# Swapping side chains on a minibinder for an antibiotic biosynthesis monooxygenase

The starting design is an 89-residue helical minibinder that sits against a helical patch and a neighboring strand of its target, an antibiotic biosynthesis monooxygenase from Actinomycetota.

Target sequence: MTVVLAVTWVAREGEGDAVAALLRQLMPLSRAEPGCLQYDAHRDPEEPNTFFLFERYADDDALDAHSGSDYFRELVLGQALPLLASRQRTTLTPLT

Starting design: SESDEEKYERLLKMGMKLFEGLKERLKEKGLEEFIEELKKQLEDFVESLVFMDLTDKEKKAAIEVKVDALEAAAVAVASGSSSAAAAAQ

Backbone model:
């Protein structure tokens, strides 16, 4: 079953550009995973500390591979989280 | 369902296990002066994790990364950094 995620990242005050740079690194790394079907990051032009990510994975194992990767540990857990005020993830069901 | 307070206590317990190891390494390096500051920084980081929508596995990994960063920063300050900014901040 395809896993579909809407993710909101809110950077701490003054950290928006640093978070944007991390997301620019994460997009090609995530998209290179065989089980990552889509990984698109967007910045809110009205709230430049707010970012929206749309992600799709082939199944739960593919999502686990993404979140267990060395680059996820380094870039998301090690670098992004200290720069974020919040990170919220919503699992979605496609309308068919 | 687990309350925010229950999540914090569970994550803090996990973090304090790792911190005991860090505390011993700091003592061996003569860096005892950093222990209380780094403990506070870890507690604050764990508190922030309660509000991050991450799995327990991801939160555990984040705590591990944080403990390593705290140690590295304390060592960096102690090894002659003249900067006013310390990891203990």
């Amino acid at each position: 079953m395809t896993v579909v995620l809407a993710v909101t990242w809110v950077a701490r005050e003054g950290e928006g550009d640093a978070v944007a740079a991390l997301l620019r690194q994460l997009m090609p790394l995530s998209r290179a995973e065989p089980g990552c079907l889509q990984y698109d990051a967007h910045r809110d032009p009205e709230e430049p500390n707010t970012f929206f990510l749309f992600e799709r994975y082939a199944d739960d194992d593919a999502l686990d591979a993404h979140s267990g990767s060395d680059y996820f540990r380094e870039l998301v857990l090690g670098q992004a989280l200290p720069l974020l005020a919040s990170r919220q993830r919503t699992t979605l069901t496609p309308l068919t | 369902s687990e309350s925010d307070e229950e999540k914090y206590e569970r994550l803090l317990k996990m973090g304090m296990k790792l911190f005991e190891g860090l505390k011993e390494r700091l003592k061996e390096k003569g860096l005892e002066e950093f222990i209380e500051e780094l403990k506070k920084q870890l507690e604050d980081f764990v508190e922030s994790l309660v509000f991050m929508d991450l799995t327990d596995k991801e939160k555990k990994a984040a705590i591990e990364v944080k403990v390593d960063a705290l140690e590295a920063a304390a060592v960096a300050v102690a090894s002659g950094s003249s900067s006013a900014a310390a990891a203990a901040q």

All structures and binding effects described here are inferred by computation, not observed.

The binder's loop between helices 2 and 3 follows the target's strand. There, binder D53 makes backbone hydrogen bonds with target R87 and R89, flanked by the nonpolar M52 and L54. On binder helix 3, E58 rests against target F72, A62 against L77, and V65 against R73, which also forms a salt bridge with binder E64.

Each design is compared with the best so far, called the reference, which is initially the starting design. Swapped residues always belong to the binder.

## E58H

Q: What does E58H do in helix 3?

A: Predicted affinity is much lower. The glutamate lies against target F72, whereas the histidine design has no reliable placement on the target. A short, polar ring may fit poorly beside that phenylalanine.

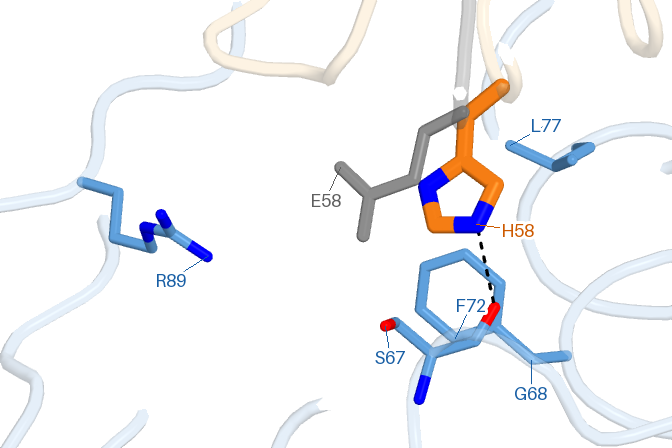
E58H near target F72, L77 and R89, with the old side chain gray, the new one orange and target residues blue. Dashes in these pictures mark polar contacts in a single prediction; a bond that most other predictions lack is treated as absent in the text.

## M52F + T55Y + E58K

Q: How does M52F + T55Y + E58K fare?

A: The calculation strongly disfavors it. In the reference, M52 meets target L84, S86 and R87, and T55 grazes R89. Two larger loop residues and a charge reversal leave the binding position uncertain, and no single swap can be blamed.

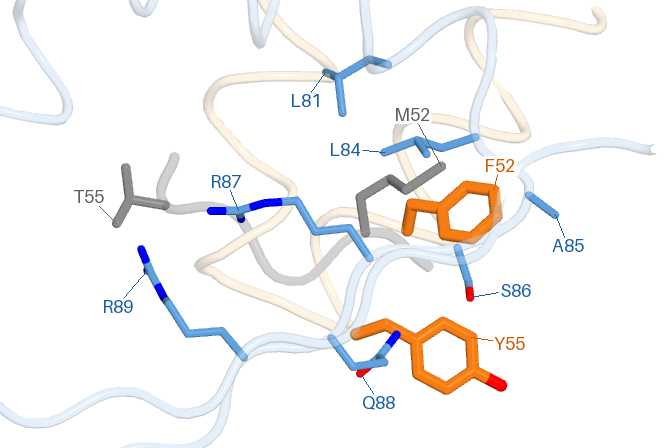
M52F and T55Y overlaid on the earlier pose, near target L84, R87 and R89.

## F51Y + M52N + E58Y

Q: What comes of F51Y + M52N + E58Y?

A: By the model, this design is far less likely to bind. F51, in helix 2, normally makes a backbone hydrogen bond to target Q88, but no dependable complex emerges here. Polar asparagine may be a poor replacement for methionine beside target L84.

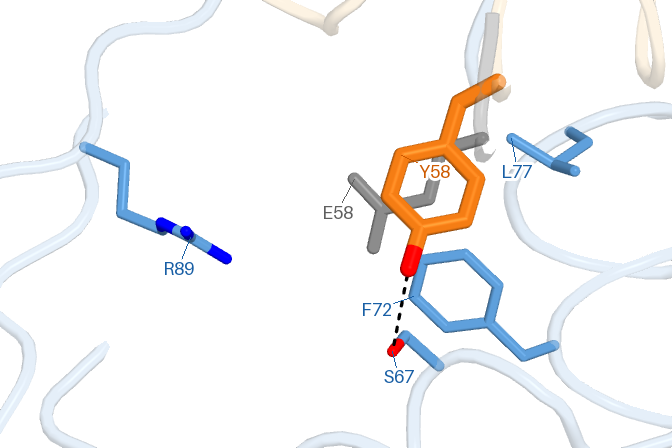
E58Y with target S67, F72, L77 and R89.

## E58Q

Q: What happens with E58Q alone?

A: The swap is predicted to be strongly deleterious, with no trustworthy pose. Glutamine keeps the shape of glutamate without its charge, so simply neutralizing the residue beside target F72 does not help.

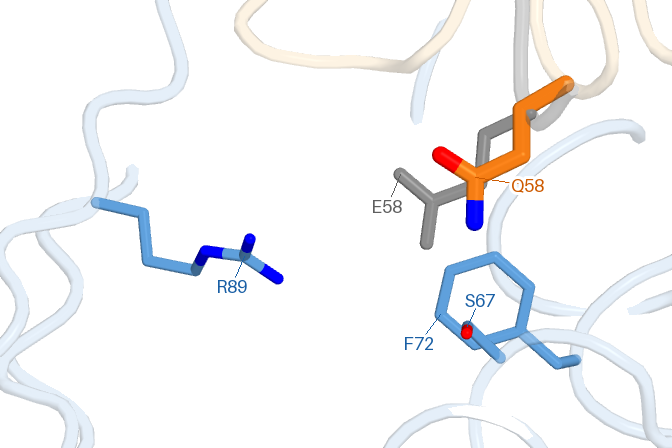
E58Q with target S67, F72 and R89.

## M52W + E58I + A62W

Q: How does M52W + E58I + A62W compare?

A: The modelled interface deteriorates sharply, and the binder's position is unresolved. Tryptophan may be too large where A62 meets target L77, though the other two swaps also alter contact residues.

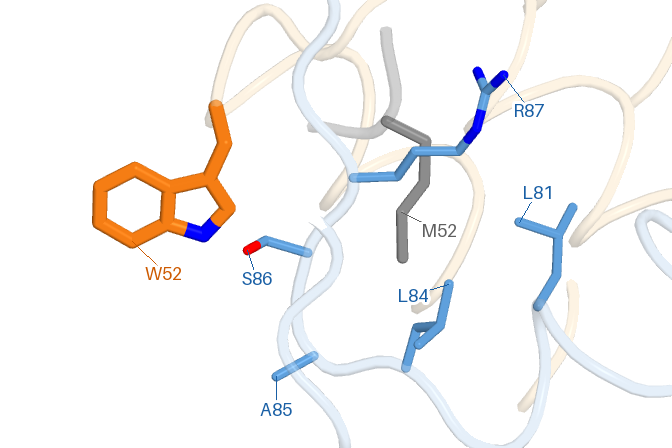
M52W overlaid on the earlier pose, near target L81, L84 and R87.

## E58M + V65A + K66Y

Q: What does E58M + V65A + K66Y do to helix 3?

A: The modelled interface improves, and this design becomes the reference. M58 reaches target S67 and L77 as well as F72. The smaller A65 touches both R73 and L77, and Y66 lies against P82, where lysine had no lasting partner.

Elsewhere, binder F45 gains target L81 and P82, and binder D68 takes over the R73 salt bridge from E64. Binder M52 loses target S86, and L54 loses L81. Better coverage of the target's nonpolar surface probably explains the gain, which belongs to the three swaps together.

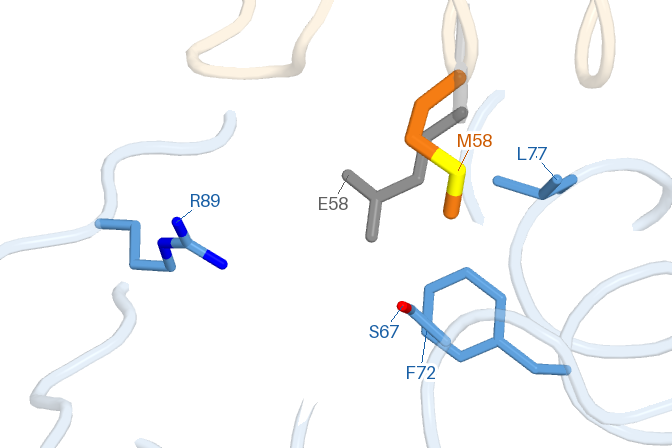
E58M with target S67, F72, L77 and R89.

## Y66L

Q: What is the effect of Y66L in helix 3?

A: Predicted affinity falls steeply. Leucine still touches target P82, so the contacts alone do not explain the drop. A flat aromatic ring may cover proline better than a branched chain does.

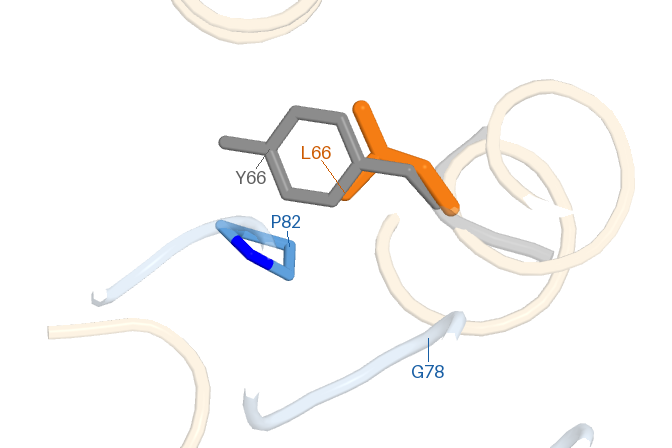
Y66L with target G78 and P82.

## F45Y + L54F + M58L

Q: Where does F45Y + L54F + M58L lead?

A: This combination is heavily disfavored by the calculation. It alters the residues facing target L81 and P82, R87, and F72 and L77, and yields no convincing complex. All three swaps are chemically mild, which suggests that shape matters at one or more of these sites.

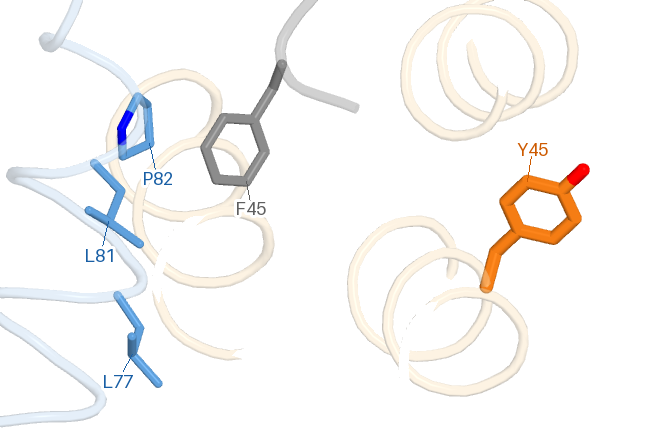
F45Y overlaid on the earlier pose, near target L77, L81 and P82.

## D44Y + A61F + A62I

Q: How does the model treat D44Y + A61F + A62I?

A: Binding is predicted to be much weaker, and the pose is uncertain. D44, in helix 2, has no regular partner, while A61 skims target L77 and A62 rests on it. Enlarging both alanines may hold helix 3 away from the target.

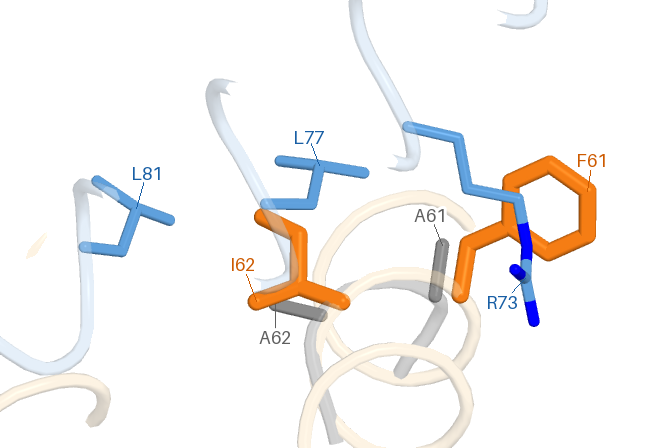
A61F and A62I overlaid on the earlier pose, near target R73, L77 and L81.

## F51G + L54I + A61K

Q: What follows from F51G + L54I + A61K?

A: The design is far less likely to bind, by the model, which cannot place it reliably. F51 has no persistent target contact in this reference, but glycine could loosen helix 2. Reshaping L54 beside target R87, or putting a charge near L77, could also contribute.

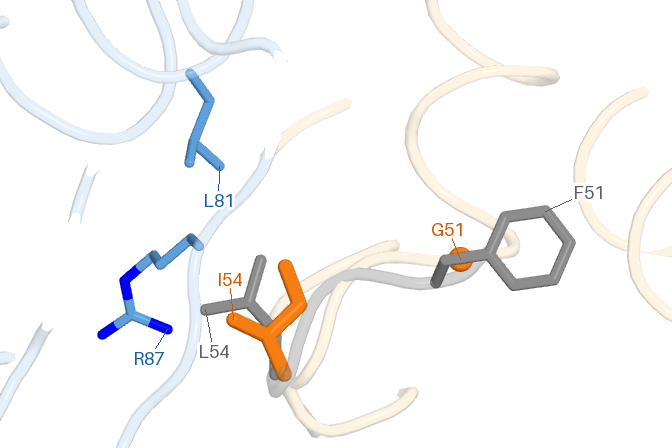
L54I and F51G with target L81 and R87.

## L54G

Q: What does L54G do in the loop?

A: It is predicted to be highly deleterious, leaving no credible binding position. Glycine removes the side chain that lies along target R87 and makes the backbone more flexible. The leucine probably helps hold the loop against the target's strand.

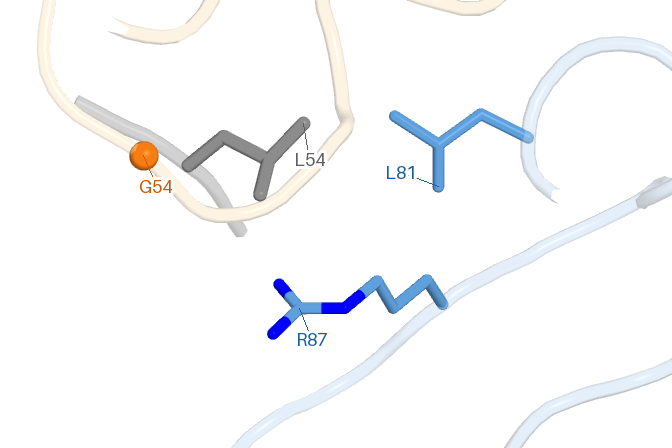
L54G overlaid on the earlier pose, near target L81 and R87.

## E64Y

Q: How does E64Y fare in helix 3?

A: Predicted affinity is lower. Both glutamate and tyrosine only brush target R73, so the contacts offer little explanation. Losing a negative charge near that arginine is one possibility.

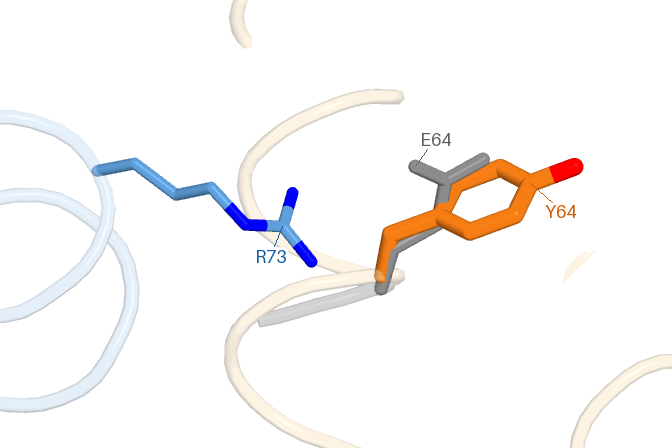
E64Y with target R73.

## F45L + S48N + L54A

Q: What results from F45L + S48N + L54A?

A: The modelled interface deteriorates badly, with no settled pose. Side chains shrink opposite target L81, P82 and R87, and S48, in helix 2, grows at the fringe of target R12. The result fits that of L54G, without isolating position 54.

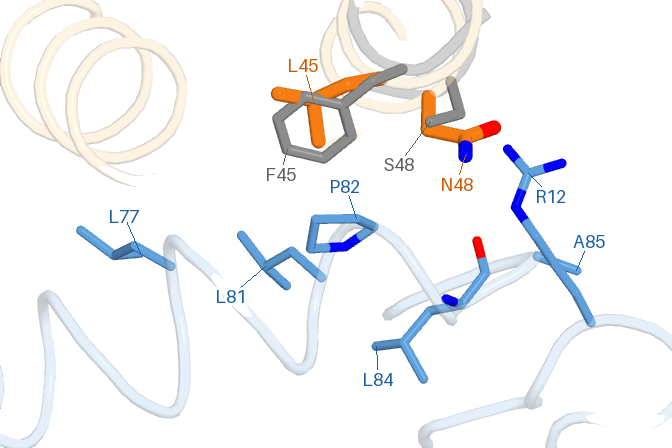
F45L and S48N overlaid on the earlier pose, near target R12, L81 and P82.

## S3T + F45Y + M58E

Q: What does the calculation make of S3T + F45Y + M58E?

A: It disfavors the design. Position 3 stays out of the interface, and Y45 keeps target L81 and P82 while adding a hydrogen bond to the L77 backbone. E58 forms a salt bridge with target R89 but gives up S67, F72 and L77. The new polar bonds apparently do not repay the lost packing.

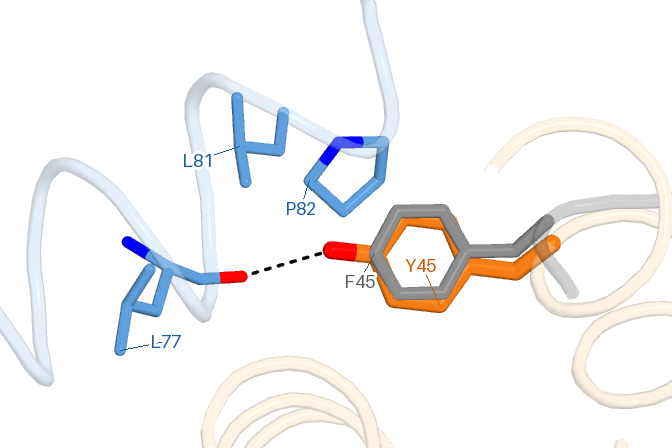
F45Y with target L77, L81 and P82.

## Q41L + E43K + M58E

Q: How does Q41L + E43K + M58E turn out?

A: Predicted affinity is far lower. Positions 41 and 43, in helix 2, have no stable target partner before or after. E58 again trades methionine's contacts for target R89, and binder D44 gains a salt bridge with target R12. The contacts do not show why this loss exceeds the previous one.

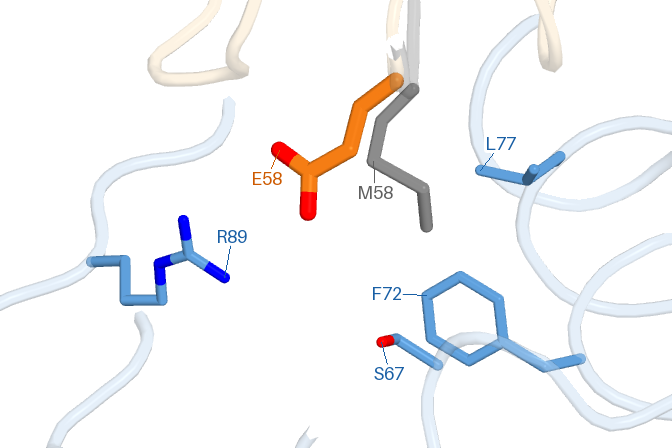
M58E with target S67, F72, L77 and R89.

## A69T

Q: What is the effect of A69T in helix 3?

A: The swap is predicted to be beneficial and joins the reference. Alanine only grazes target G78, whereas threonine makes a hydrogen bond to its backbone. Glycine leaves the main chain accessible, which probably suits a short side chain bearing a hydroxyl.

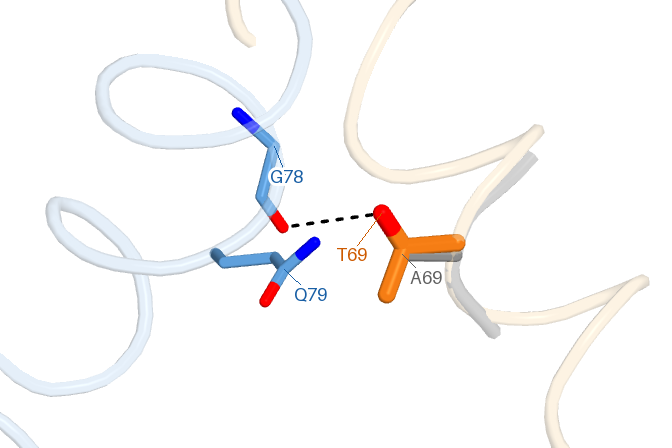
A69T with target G78 and Q79.

## F45I + E64K + Y66F

Q: What comes of F45I + E64K + Y66F?

A: The calculation strongly disfavors it and finds no reliable complex. Both residues covering target P82 change, one losing its ring and the other its hydroxyl. K64 also puts a positive charge near target R73, and these effects cannot be separated.

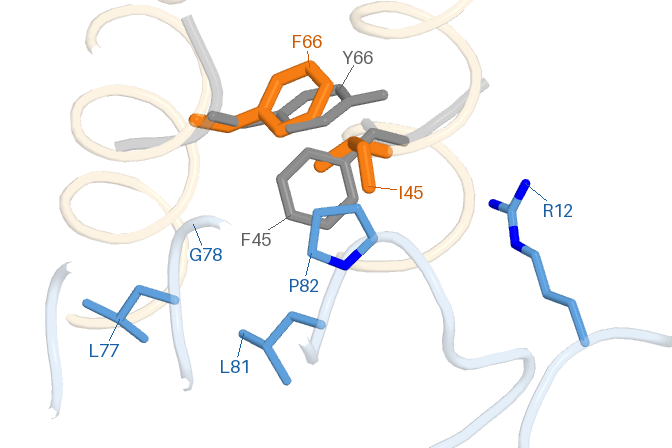
F45I and Y66F overlaid on the earlier pose, near target G78, L81 and P82.

## F45W + D53E + L54E

Q: How does F45W + D53E + L54E compare?

A: The modelled interface deteriorates greatly. W45 retains target L81 and P82, and E54 forms a salt bridge with R87. However, E53 loses aspartate's hydrogen bonds to target R87 and R89 and its contact with Q88, and binder M52 loses R87. The loop's weakened hold on the strand is the likeliest cause.

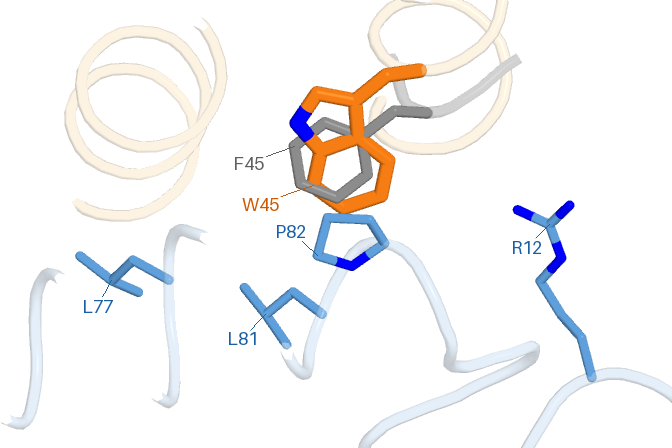
F45W with target R12, L77, L81 and P82.

## E28K + M52F + T55D

Q: What happens with E28K + M52F + T55D?

A: By the model, this design is more likely to bind, and it becomes the reference. Position 28 in helix 1 and position 55 in the loop make no lasting target contact either way. F52 keeps methionine's contacts with target L81, L84 and R87 and adds A85 and S86. The broader ring plausibly helps, although it is never tested alone and also appeared in a strongly disfavored combination.

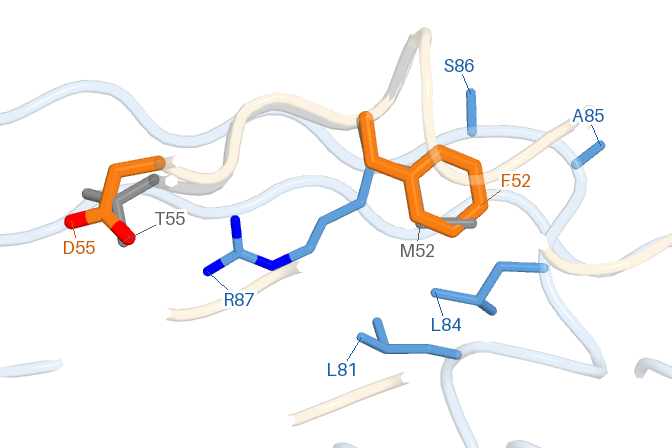
M52F and T55D with target L81, L84, A85, S86 and R87.

## The final design and what the target wants

The best design carries E28K + M52F + T55D + E58M + V65A + K66Y + A69T. It has a confidently modelled interface and is predicted to bind far better than the starting design.

Final design: SESDEEKYERLLKMGMKLFEGLKERLKKKGLEEFIEELKKQLEDFVESLVFFDLDDKMKKAAIEAYVDTLEAAAVAVASGSSSAAAAAQ

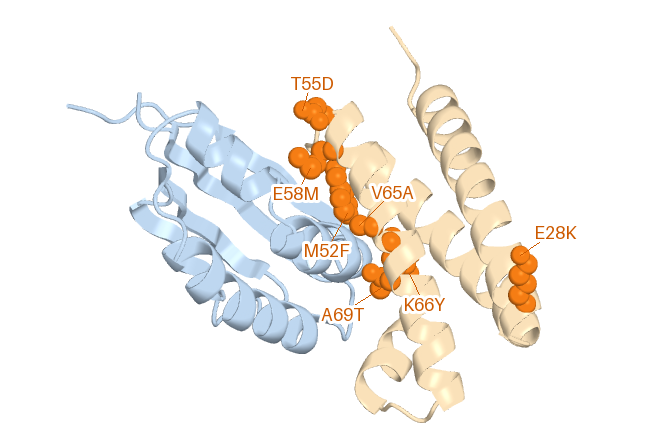
The whole final complex, with the target pale blue, the binder pale orange and side chains that differ from the start as orange spheres.

The predictions favor nonpolar coverage of target F72, L77, L81 and P82. The binder supplies a flexible methionine at 58, small alanines at 62 and 65, and aromatic rings at 45 and 66. Along the target's strand, the favored loop has phenylalanine at 52, aspartate at 53 with its backbone hydrogen bonds, and leucine at 54 against target R87.

Polar contacts complete the site: binder T69 bonds to the target G78 backbone, D68 pairs with target R73, and S48 bonds to target R12.

Single swaps argue against glycine at 54, tyrosine at 64, leucine at 66, and histidine or glutamine at 58. Less directly, the combined swaps warn against bulk at 61 and 62, and against trading nonpolar packing or the loop's hydrogen bonds for a salt bridge.